# Substitutions in a minibinder for a butterfly odorant-binding protein

The starting design is a 73-residue minibinder whose three helices all lie against its target, an odorant-binding protein from butterflies (Papilionoidea). All structures and binding outcomes described here come from computation, not measurement.

Target sequence: MIRLFSFVTLFILVTKADVFVQAPNRGATLKPISVCCDIPEIGDPKHLAECSNPRPIGPCNDVQCVFEKSGFLVDENTLNKESYKKHLLKWLEDNKGWTGAIEKVINECVEKDIRQYLDYPCKAYDVFACTGIAMLKISTSQGPPPLPPNLPPECLNPPHIENPRKCCQIPPIFTKDEFESCGFKEENVDKPRHGPPDCSKQLCLLKSRNLVKDGDKVDHEAMISFMDKWVEANQDFKPTVESAKTKCLAQEIPGPMEICEANKIVFCISSVLFTECPKWVTGDDDCKKLRDHIDTCSKYFS

Starting design: GRSPRLQRKARRIARYFLKQLGDNYDYYADEDPIIQIQFFALLRKIQAYLDAEEDDEAAFDEIVEMYFALLYH

Structure prediction before any mutation:
């Protein structure tokens, strides 16, 4: 009964825009930093377990769940400063080597207003992120803090824009039928989100245009010729495609071995076409904000 | 600069971040263009940090901030 009812609910949600909130498998499946980094877990193990099985819907909801169950929130937008500080100090009794880090967390993450880390409000995540950053930086520092990072904080909090792709209408590179034949039609919401990325969809597209050689390697010369042909029908994009060739096809794209070359290259080209778009929408306030953000911040992300 | 022990710890954390982001590539690669751009830039910055001969503590601190800014999008 519950599974049948959930299936019916999923169909109803799929017919509306709120389907953009992913099913329970939504969100990155990331191991906590305590696994890698000689930082003892600060969260209560009971609440961590309760909030991860099942993981609440939404990217913030497991952190929100832990903060709520631990009593660290007055309400969804307000930290219970005394409760959180008390927890940190109690944690410190068993982790005495961390006095300097916890003092920094209290002063900078509890007693001060802190930045928003997501494109939507989640106080629990803001405090979680502020705490984690302080712990990692202290655990790897020796003496006074280094020079401030060059990256302006506003570059880590891009403007929230509904449908940012509206800001640059990139002419199609592959047909709708090619995308559908290669499995780009719908996300499988029950599919696991961890492990190496699935390259098969991108390889399918590239193989359909003979852009792959030696099994699963991208044929860079074929890709250059393919993009040059695309430019013949899309002349405004000529400078942008020349930039994409230089940034994406002239050298290996850095990243983990688990990300296949096809994914790296397609992602790189798509990013260049968008950020250096010659046909950026004018007269839209959201797109103006996004253009200004990209122009200010892109030099820090290259 | 940092002691060799602390440099090794910072590099281990950077490799861990790279592994975590790579294992979740499908999640970040399907996000909107802004998240995709930040994800790709973070991968490049981590790799550049790991490939550098000299320890760049400011680059590491930037990587940590970028990781947490991206983690739950």
């Amino acid at each position: 009964m519950i599974r049948l009812f959930s299936f019916v609910t999923l169909f109803i949600l799929v017919t509306k825009a709120d389907v953009f909130v992913q099913a329970p498998n939504r969100g990155a499946t990331l191991k906590p930093i305590s696994v890698c980094c000689d930082i003892p877990e600060i969260g209560d193990p009971k609440h961590l377990a309760e909030c991860s099985n099942p993981r609440p819907i939404g990217p913030c909801n497991d952190v929100q769940c832990v903060f709520e169950k631990s009593g660290f929130l007055v309400d969804e937008n307000t930290l219970n400063k005394e409760s959180y500080k008390k927890h940190l100090l109690k944690w410190l009794e068993d982790n005495k080597g961390w006095t300097g880090a916890i003092e920094k967390v209290i002063n900078e993450c509890v007693e001060k207003d802190i930045r928003q880390y997501l494109d939507y409000p989640c106080k629990a995540y803001d405090v979680f992120a502020c705490t984690g950053i302080a712990m990692l930086k202290i655990s790897t520092s020796q003496g006074p803090p280094p020079l401030p990072p060059n990256l302006p904080p506003e570059c880590l909090n891009p403007p929230h824009i509904e449908n940012p792709r509206k800001c640059c209408q990139i002419p199609p590179i592959f047909t709708k039928d090619e995308f559908e034949s290669c499995g780009f039609k719908e996300e499988n919401v029950d599919k696991p989100r961890h492990g190496p990325p699935d390259c098969s969809k991108q390889l399918c597209l590239l193989k359909s245009r003979n852009l792959v050689k030696d099994g699963d390697k991208v044929d860079h010369e074929a890709m250059i010729s393919f993009m040059d042909k695309w430019v013949e029908a899309n002349q405004d994009f000529k400078p942008t495609v020349e930039s994409a060739k230089t940034k994406c096809l002239a050298q290996e794209i850095p990243g983990p071995m688990e990300i296949c070359e096809a994914n790296k290259i397609v992602f790189c080209i798509s990013s260049v076409l968008f950020t250096e778009c010659p046909k950026w929408v004018t007269g839209d306030d959201d797109c103006k904000k996004l253009r200004d953000h990209i122009d200010t911040c892109s030099k820090y992300f290259s | 600069g940092r002691s060799p022990r602390l440099q090794r710890k910072a590099r281990r954390i950077a490799r861990y971040f790279l592994k975590q982001l790579g294992d979740n590539y499908d999640y970040y690669a399907d996000e909107d263009p802004i998240i995709q751009i930040q994800f790709f830039a973070l991968l490049r910055k981590i790799q550049a940090y790991l490939d550098a001969e000299e320890d760049d503590e400011a680059a590491f601190d930037e990587i940590v901030e970028m990781y947490f800014a991206l983690l739950y999008h």

Binder helix 1 runs from target T140 past C36 to P197. Helix 2 rests against target F267, F274 and F301, and helix 3 follows the target helix bearing Y125, I133 and L136. Below, residues belong to the binder unless identified as the target's.

## 1. I34L

I34, in helix 2, touches target P158, L290 and I294. Leucine is predicted to be tolerated, but brings no gain and is not kept. It retains these neighbors and adds target H293, suggesting that either aliphatic shape fits.

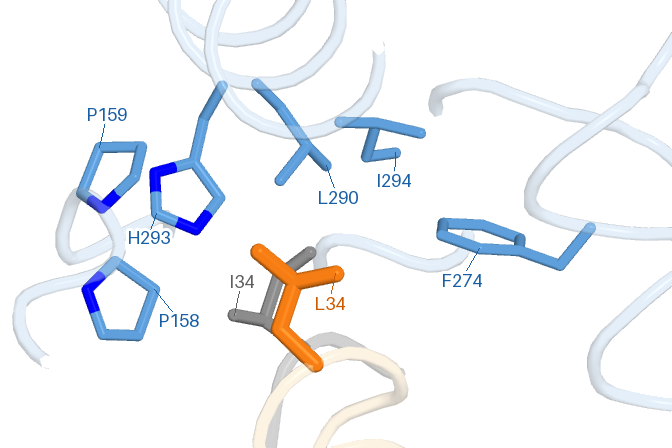
I34L near target P158, L290, H293 and I294, with the old side chain gray, the new one orange and target residues blue. Here and below, any dashes link polar atoms that lie close in one sampled model; only those that persist from model to model count as bonds in the text.

## 2. R2N

R2, in the N-terminal loop, hydrogen-bonds to the backbone of target T140. With asparagine, predicted affinity falls. That bond survives, but neighboring S3 loses its backbone bond to target Q142, so the terminus may be less well seated. R2 stays.

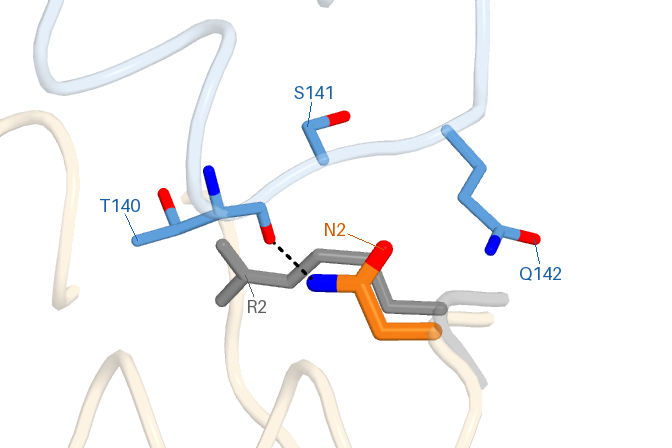
R2N beside target T140, S141 and Q142.

## 3. E57L

E57, in helix 3, lies against target P146. Leucine leaves computed binding about the same. It finds no lasting partner on the target, so its hydrophobic surface probably goes unused, and the starting design stands.

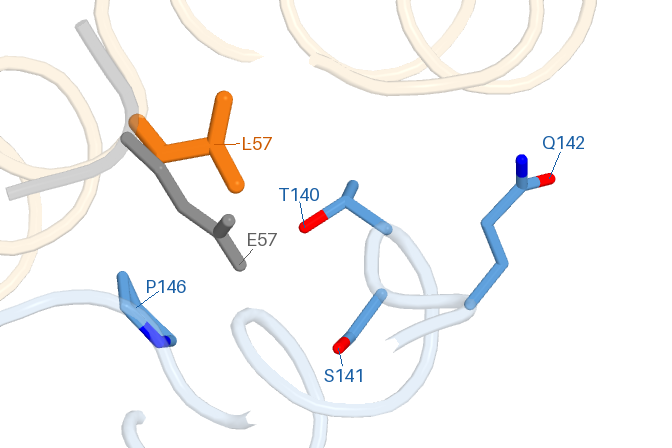
E57L near target T140, Q142 and P146.

## 4. I37Y

I37, in helix 2, contacts target T275. The tyrosine candidate comes out ahead in the prediction and becomes the best design so far. Y37 reaches both T275 and F301 of the target, and its larger ring plausibly fills the space between them.

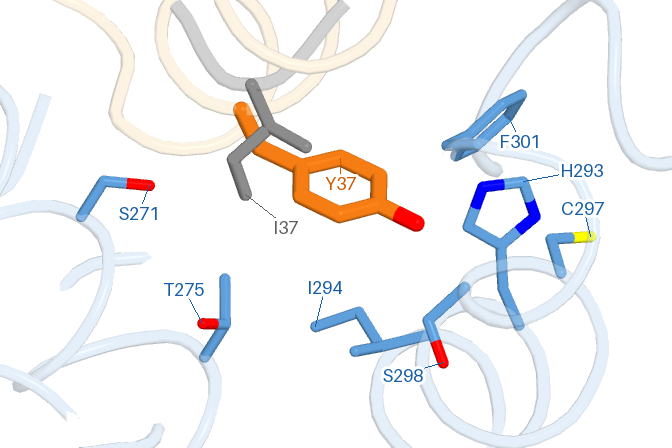
I37Y among target T275, I294 and F301.

## 5. D30W and P33L

Loop residue D30 only grazes target R193, while P33 in helix 2 meets target P164, R165 and F274. The pair is predicted to be neutral and is set aside. W30 gains target G195, P196 and F267, whereas L33 loses target P164, so gains and losses may cancel.

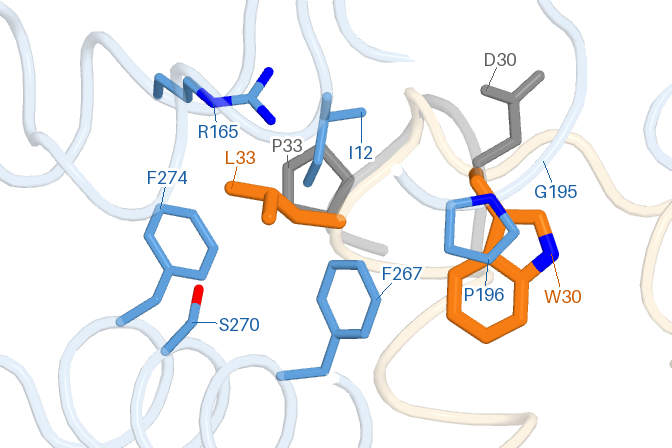
D30W and P33L near target R165, P196, F267 and F274.

## 6. Y25W and D26N

In helix 1 of the best design so far, Y25 touches target I259 and F267, and D26 has no steady partner. Predicted affinity hardly moves, and neither substitution is kept. Both new residues reach target P197, and W25 adds target K264, so a wider footprint need not improve the prediction.

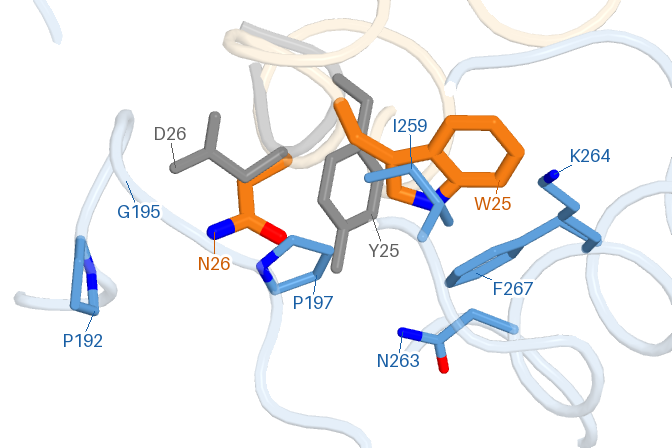
Y25W and D26N near target P197, I259, K264 and F267.

## 7. L18V and R44K

L18 in helix 1 brushes target P256, and R44 in helix 2 lightly touches target P254 and F301. Computed binding goes down sharply, and the pair is dropped. V18 meets target P256 and E258, and K44 hydrogen-bonds to the backbone of target F301. These local contacts do not explain the fall. Hydrogen bonds lost at S3 and Y16 may contribute, but neither substitution can be singled out.

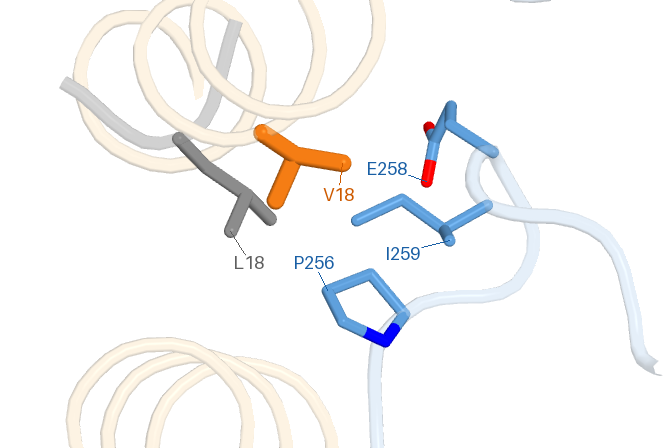
L18V beside target P256, E258 and I259.

## 8. F60R and F68L

Both positions are in helix 3. F60 rests on target T140, while F68 sits in a hydrophobic pocket formed by target I33, F128, A129, G132, I133 and L136. The pair is predicted to be severely damaging and is discarded. No reliable bound arrangement emerges, so the new contacts are unknown. Losing aromatic packing at either site could be responsible.

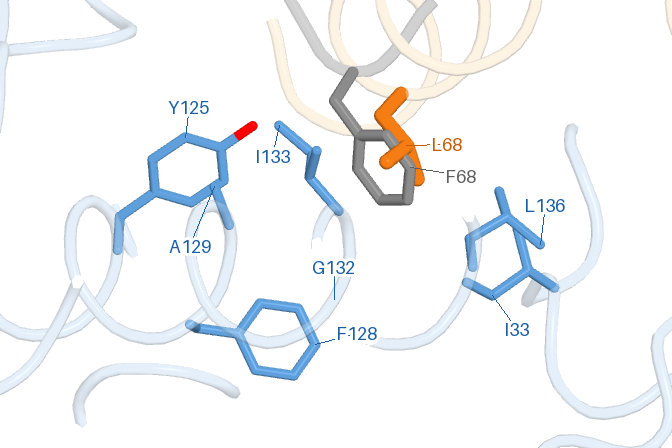
F68L with target F128, A129, I133 and L136.

## 9. P33I and F68W

P33 meets target P164, R165 and F274, and F68 occupies the pocket around target G132. This candidate comes out far behind in the prediction and is not kept. Binder I33 loses target R165, and W68 stays in the pocket but loses target L136. Together with candidate 8, this suggests a pocket sized for phenylalanine, although position 68 is never changed alone.

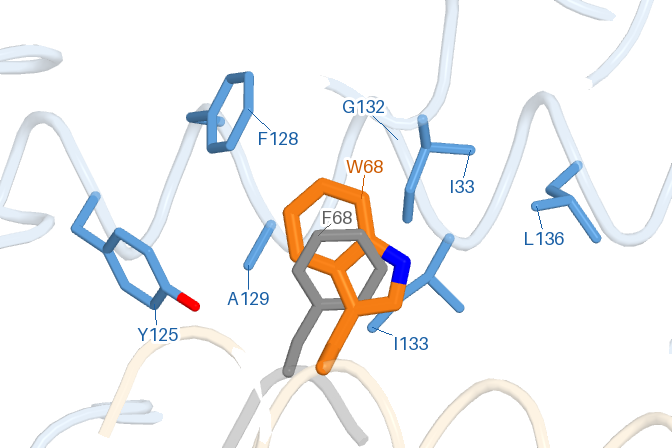
F68W among target F128, G132, I133 and L136.

## 10. Y72K

Y72, at the end of helix 3, touches target C60, V63, L118 and Y125 and hydrogen-bonds to target D62. With lysine, predicted affinity rises, and K72 joins Y37 in the best design so far. It forms a salt bridge with target D126 and a backbone hydrogen bond to target Y120, while still lying against target L118 and Y125. Lysine probably suits this site because its hydrocarbon stem can pack while its charged tip reaches the acid.

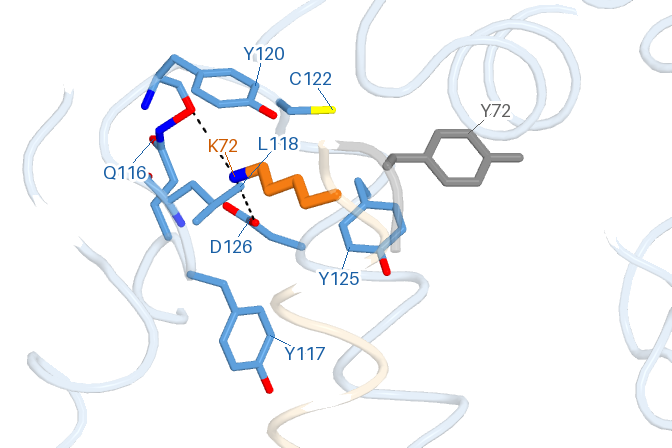
Y72K near target L118, Y120, Y125 and D126.

## 11. G22L and Y37I

G22, in helix 1, scarcely reaches target P256 and I259. Y37, which here returns to isoleucine, contacts target T275, I294 and F301. The pair is predicted to be advantageous, and both substitutions are carried forward.

L22 nestles against target P197, E258 and I259, and I37 meets target F267 and F301. Nearby, D23 and Y25 gain hydrogen bonds to target G195 and N263, respectively. Leucine may fill a gap left by glycine and steady the helix. That reading fits the preference for tyrosine at position 37 in candidate 4, but G22L is not tested alone.

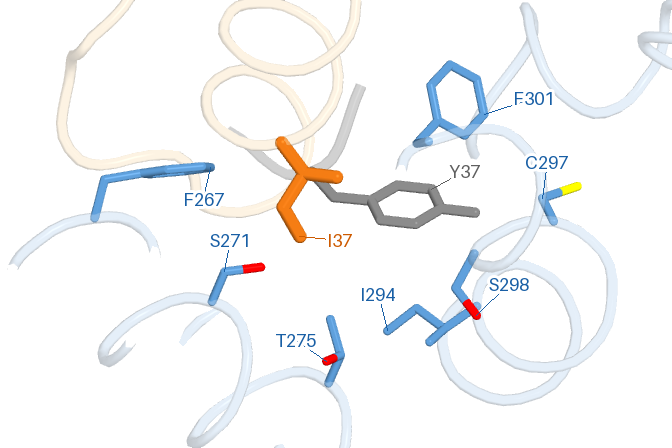
Y37I among target F267, T275, I294 and F301.

## 12. F40W

F40, in helix 2, leans on target I259 and F267. Tryptophan is expected neither to help nor to hurt, so F40 remains. The larger ring adds target N263 and K264, but I37 loses target F267, which may offset the gain.

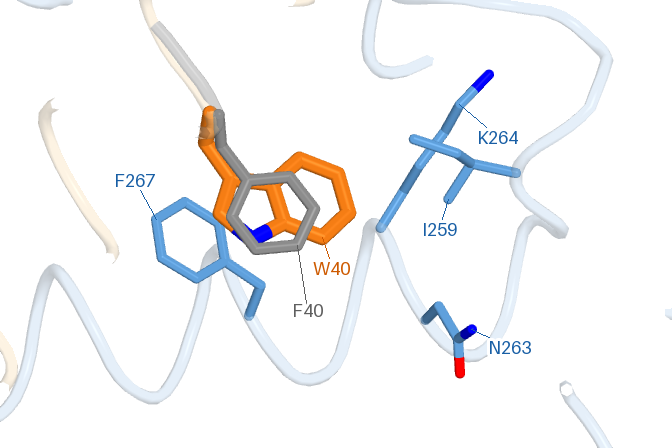
F40W beside target I259, N263, K264 and F267.

## 13. F40M

Methionine now replaces the same ring against target I259 and F267. Computed binding holds level, and the substitution is not adopted. M40 keeps both partners, suggesting that hydrophobic bulk serves here whether or not it is aromatic.

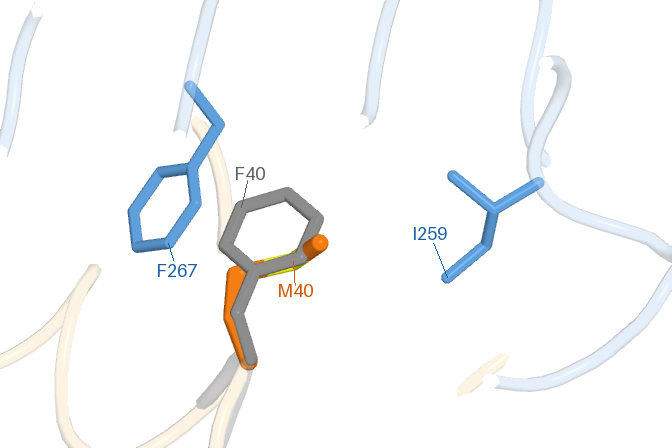
F40M beside target I259 and F267.

## 14. F40M and A69M

F40M is paired with a substitution at A69, which touches target Y117 and L156 from helix 3. The combination is predicted to be tolerated, without displacing the best design so far. M40 behaves as before, while M69 retains only target L156. The longer side chain apparently finds nothing further to grip.

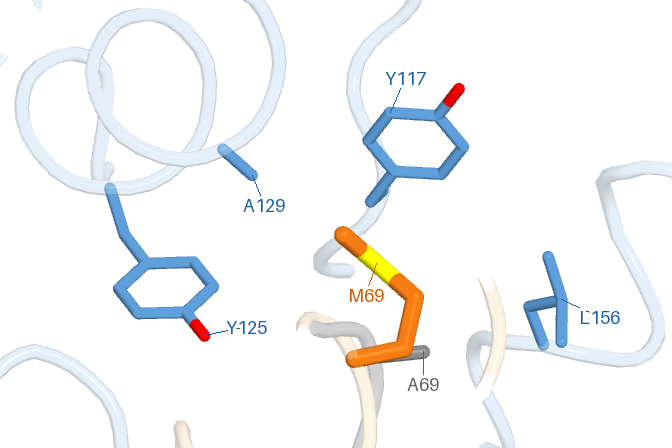
A69M near target Y117, Y125, A129 and L156.

## 15. Q20Y and E31F

Q20, in helix 1, touches target K31 and hydrogen-bonds to its backbone, while loop residue E31 bonds through its own backbone to target R165. Predicted affinity is essentially unchanged, and neither substitution is retained. Y20 bonds to the backbone of target T29 instead, perhaps an even trade, and binder F31 keeps the backbone bond without gaining ring contacts.

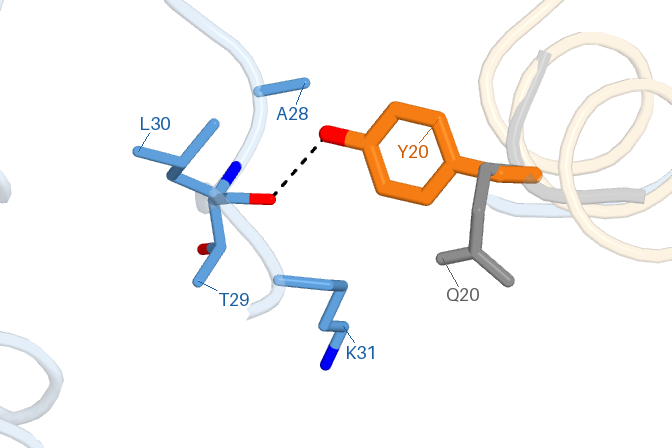
Q20Y near target T29, L30 and K31.

## 16. D23E

D23, in helix 1, shares a backbone-to-backbone hydrogen bond with target G195. Glutamate comes out level in the prediction, so D23 stays. The bond persists, and because it involves neither side chain, the extra methylene probably matters little.

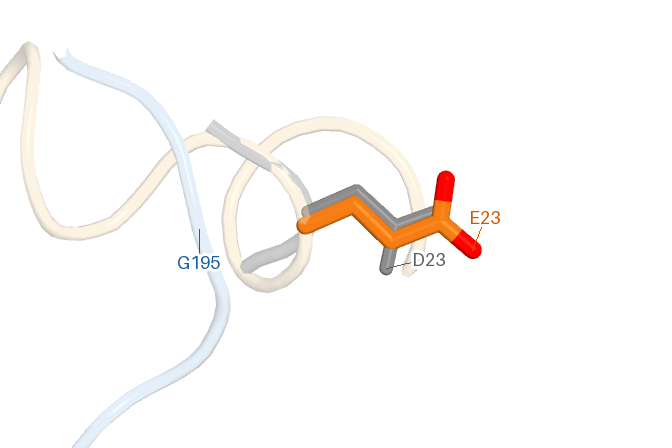
D23E beside target G195.

## What the predictions favor

The best design overall is candidate 11, whose predicted binding is far better than that of the starting design. Because position 37 returns to isoleucine, it differs only by G22L and Y72K.

Final design: GRSPRLQRKARRIARYFLKQLLDNYDYYADEDPIIQIQFFALLRKIQAYLDAEEDDEAAFDEIVEMYFALLKH

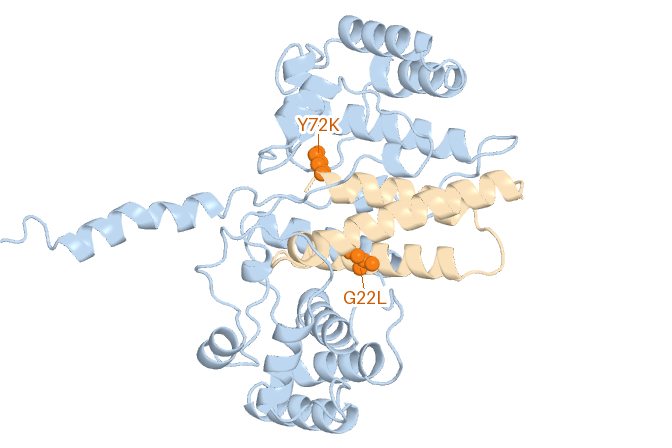
The final complex, with the target pale blue, the binder pale orange and the side chains that differ from the start as orange spheres.

The predictions favor a lysine at binder position 72, lying along target Y125 and pairing with target D126. They also favor the design with leucine at 22, against target P197 and I259. Phenylalanine at 68 appears to anchor helix 3 in its hydrophobic pocket, although the evidence for both 22 and 68 comes from paired substitutions.

Helix 2 suits hydrophobic side chains with some freedom of shape: isoleucine or leucine at 34, and phenylalanine, tryptophan or methionine at 40. At 37, tyrosine is favored as a single substitution but is untested alongside L22.

The predictions argue against R2N, and strongly against the pairs L18V with R44K, F60R with F68L, and P33I with F68W. They show no clear benefit from larger side chains at 20, 25, 30 or 69, or at 23 and 31, where the backbone makes the contact.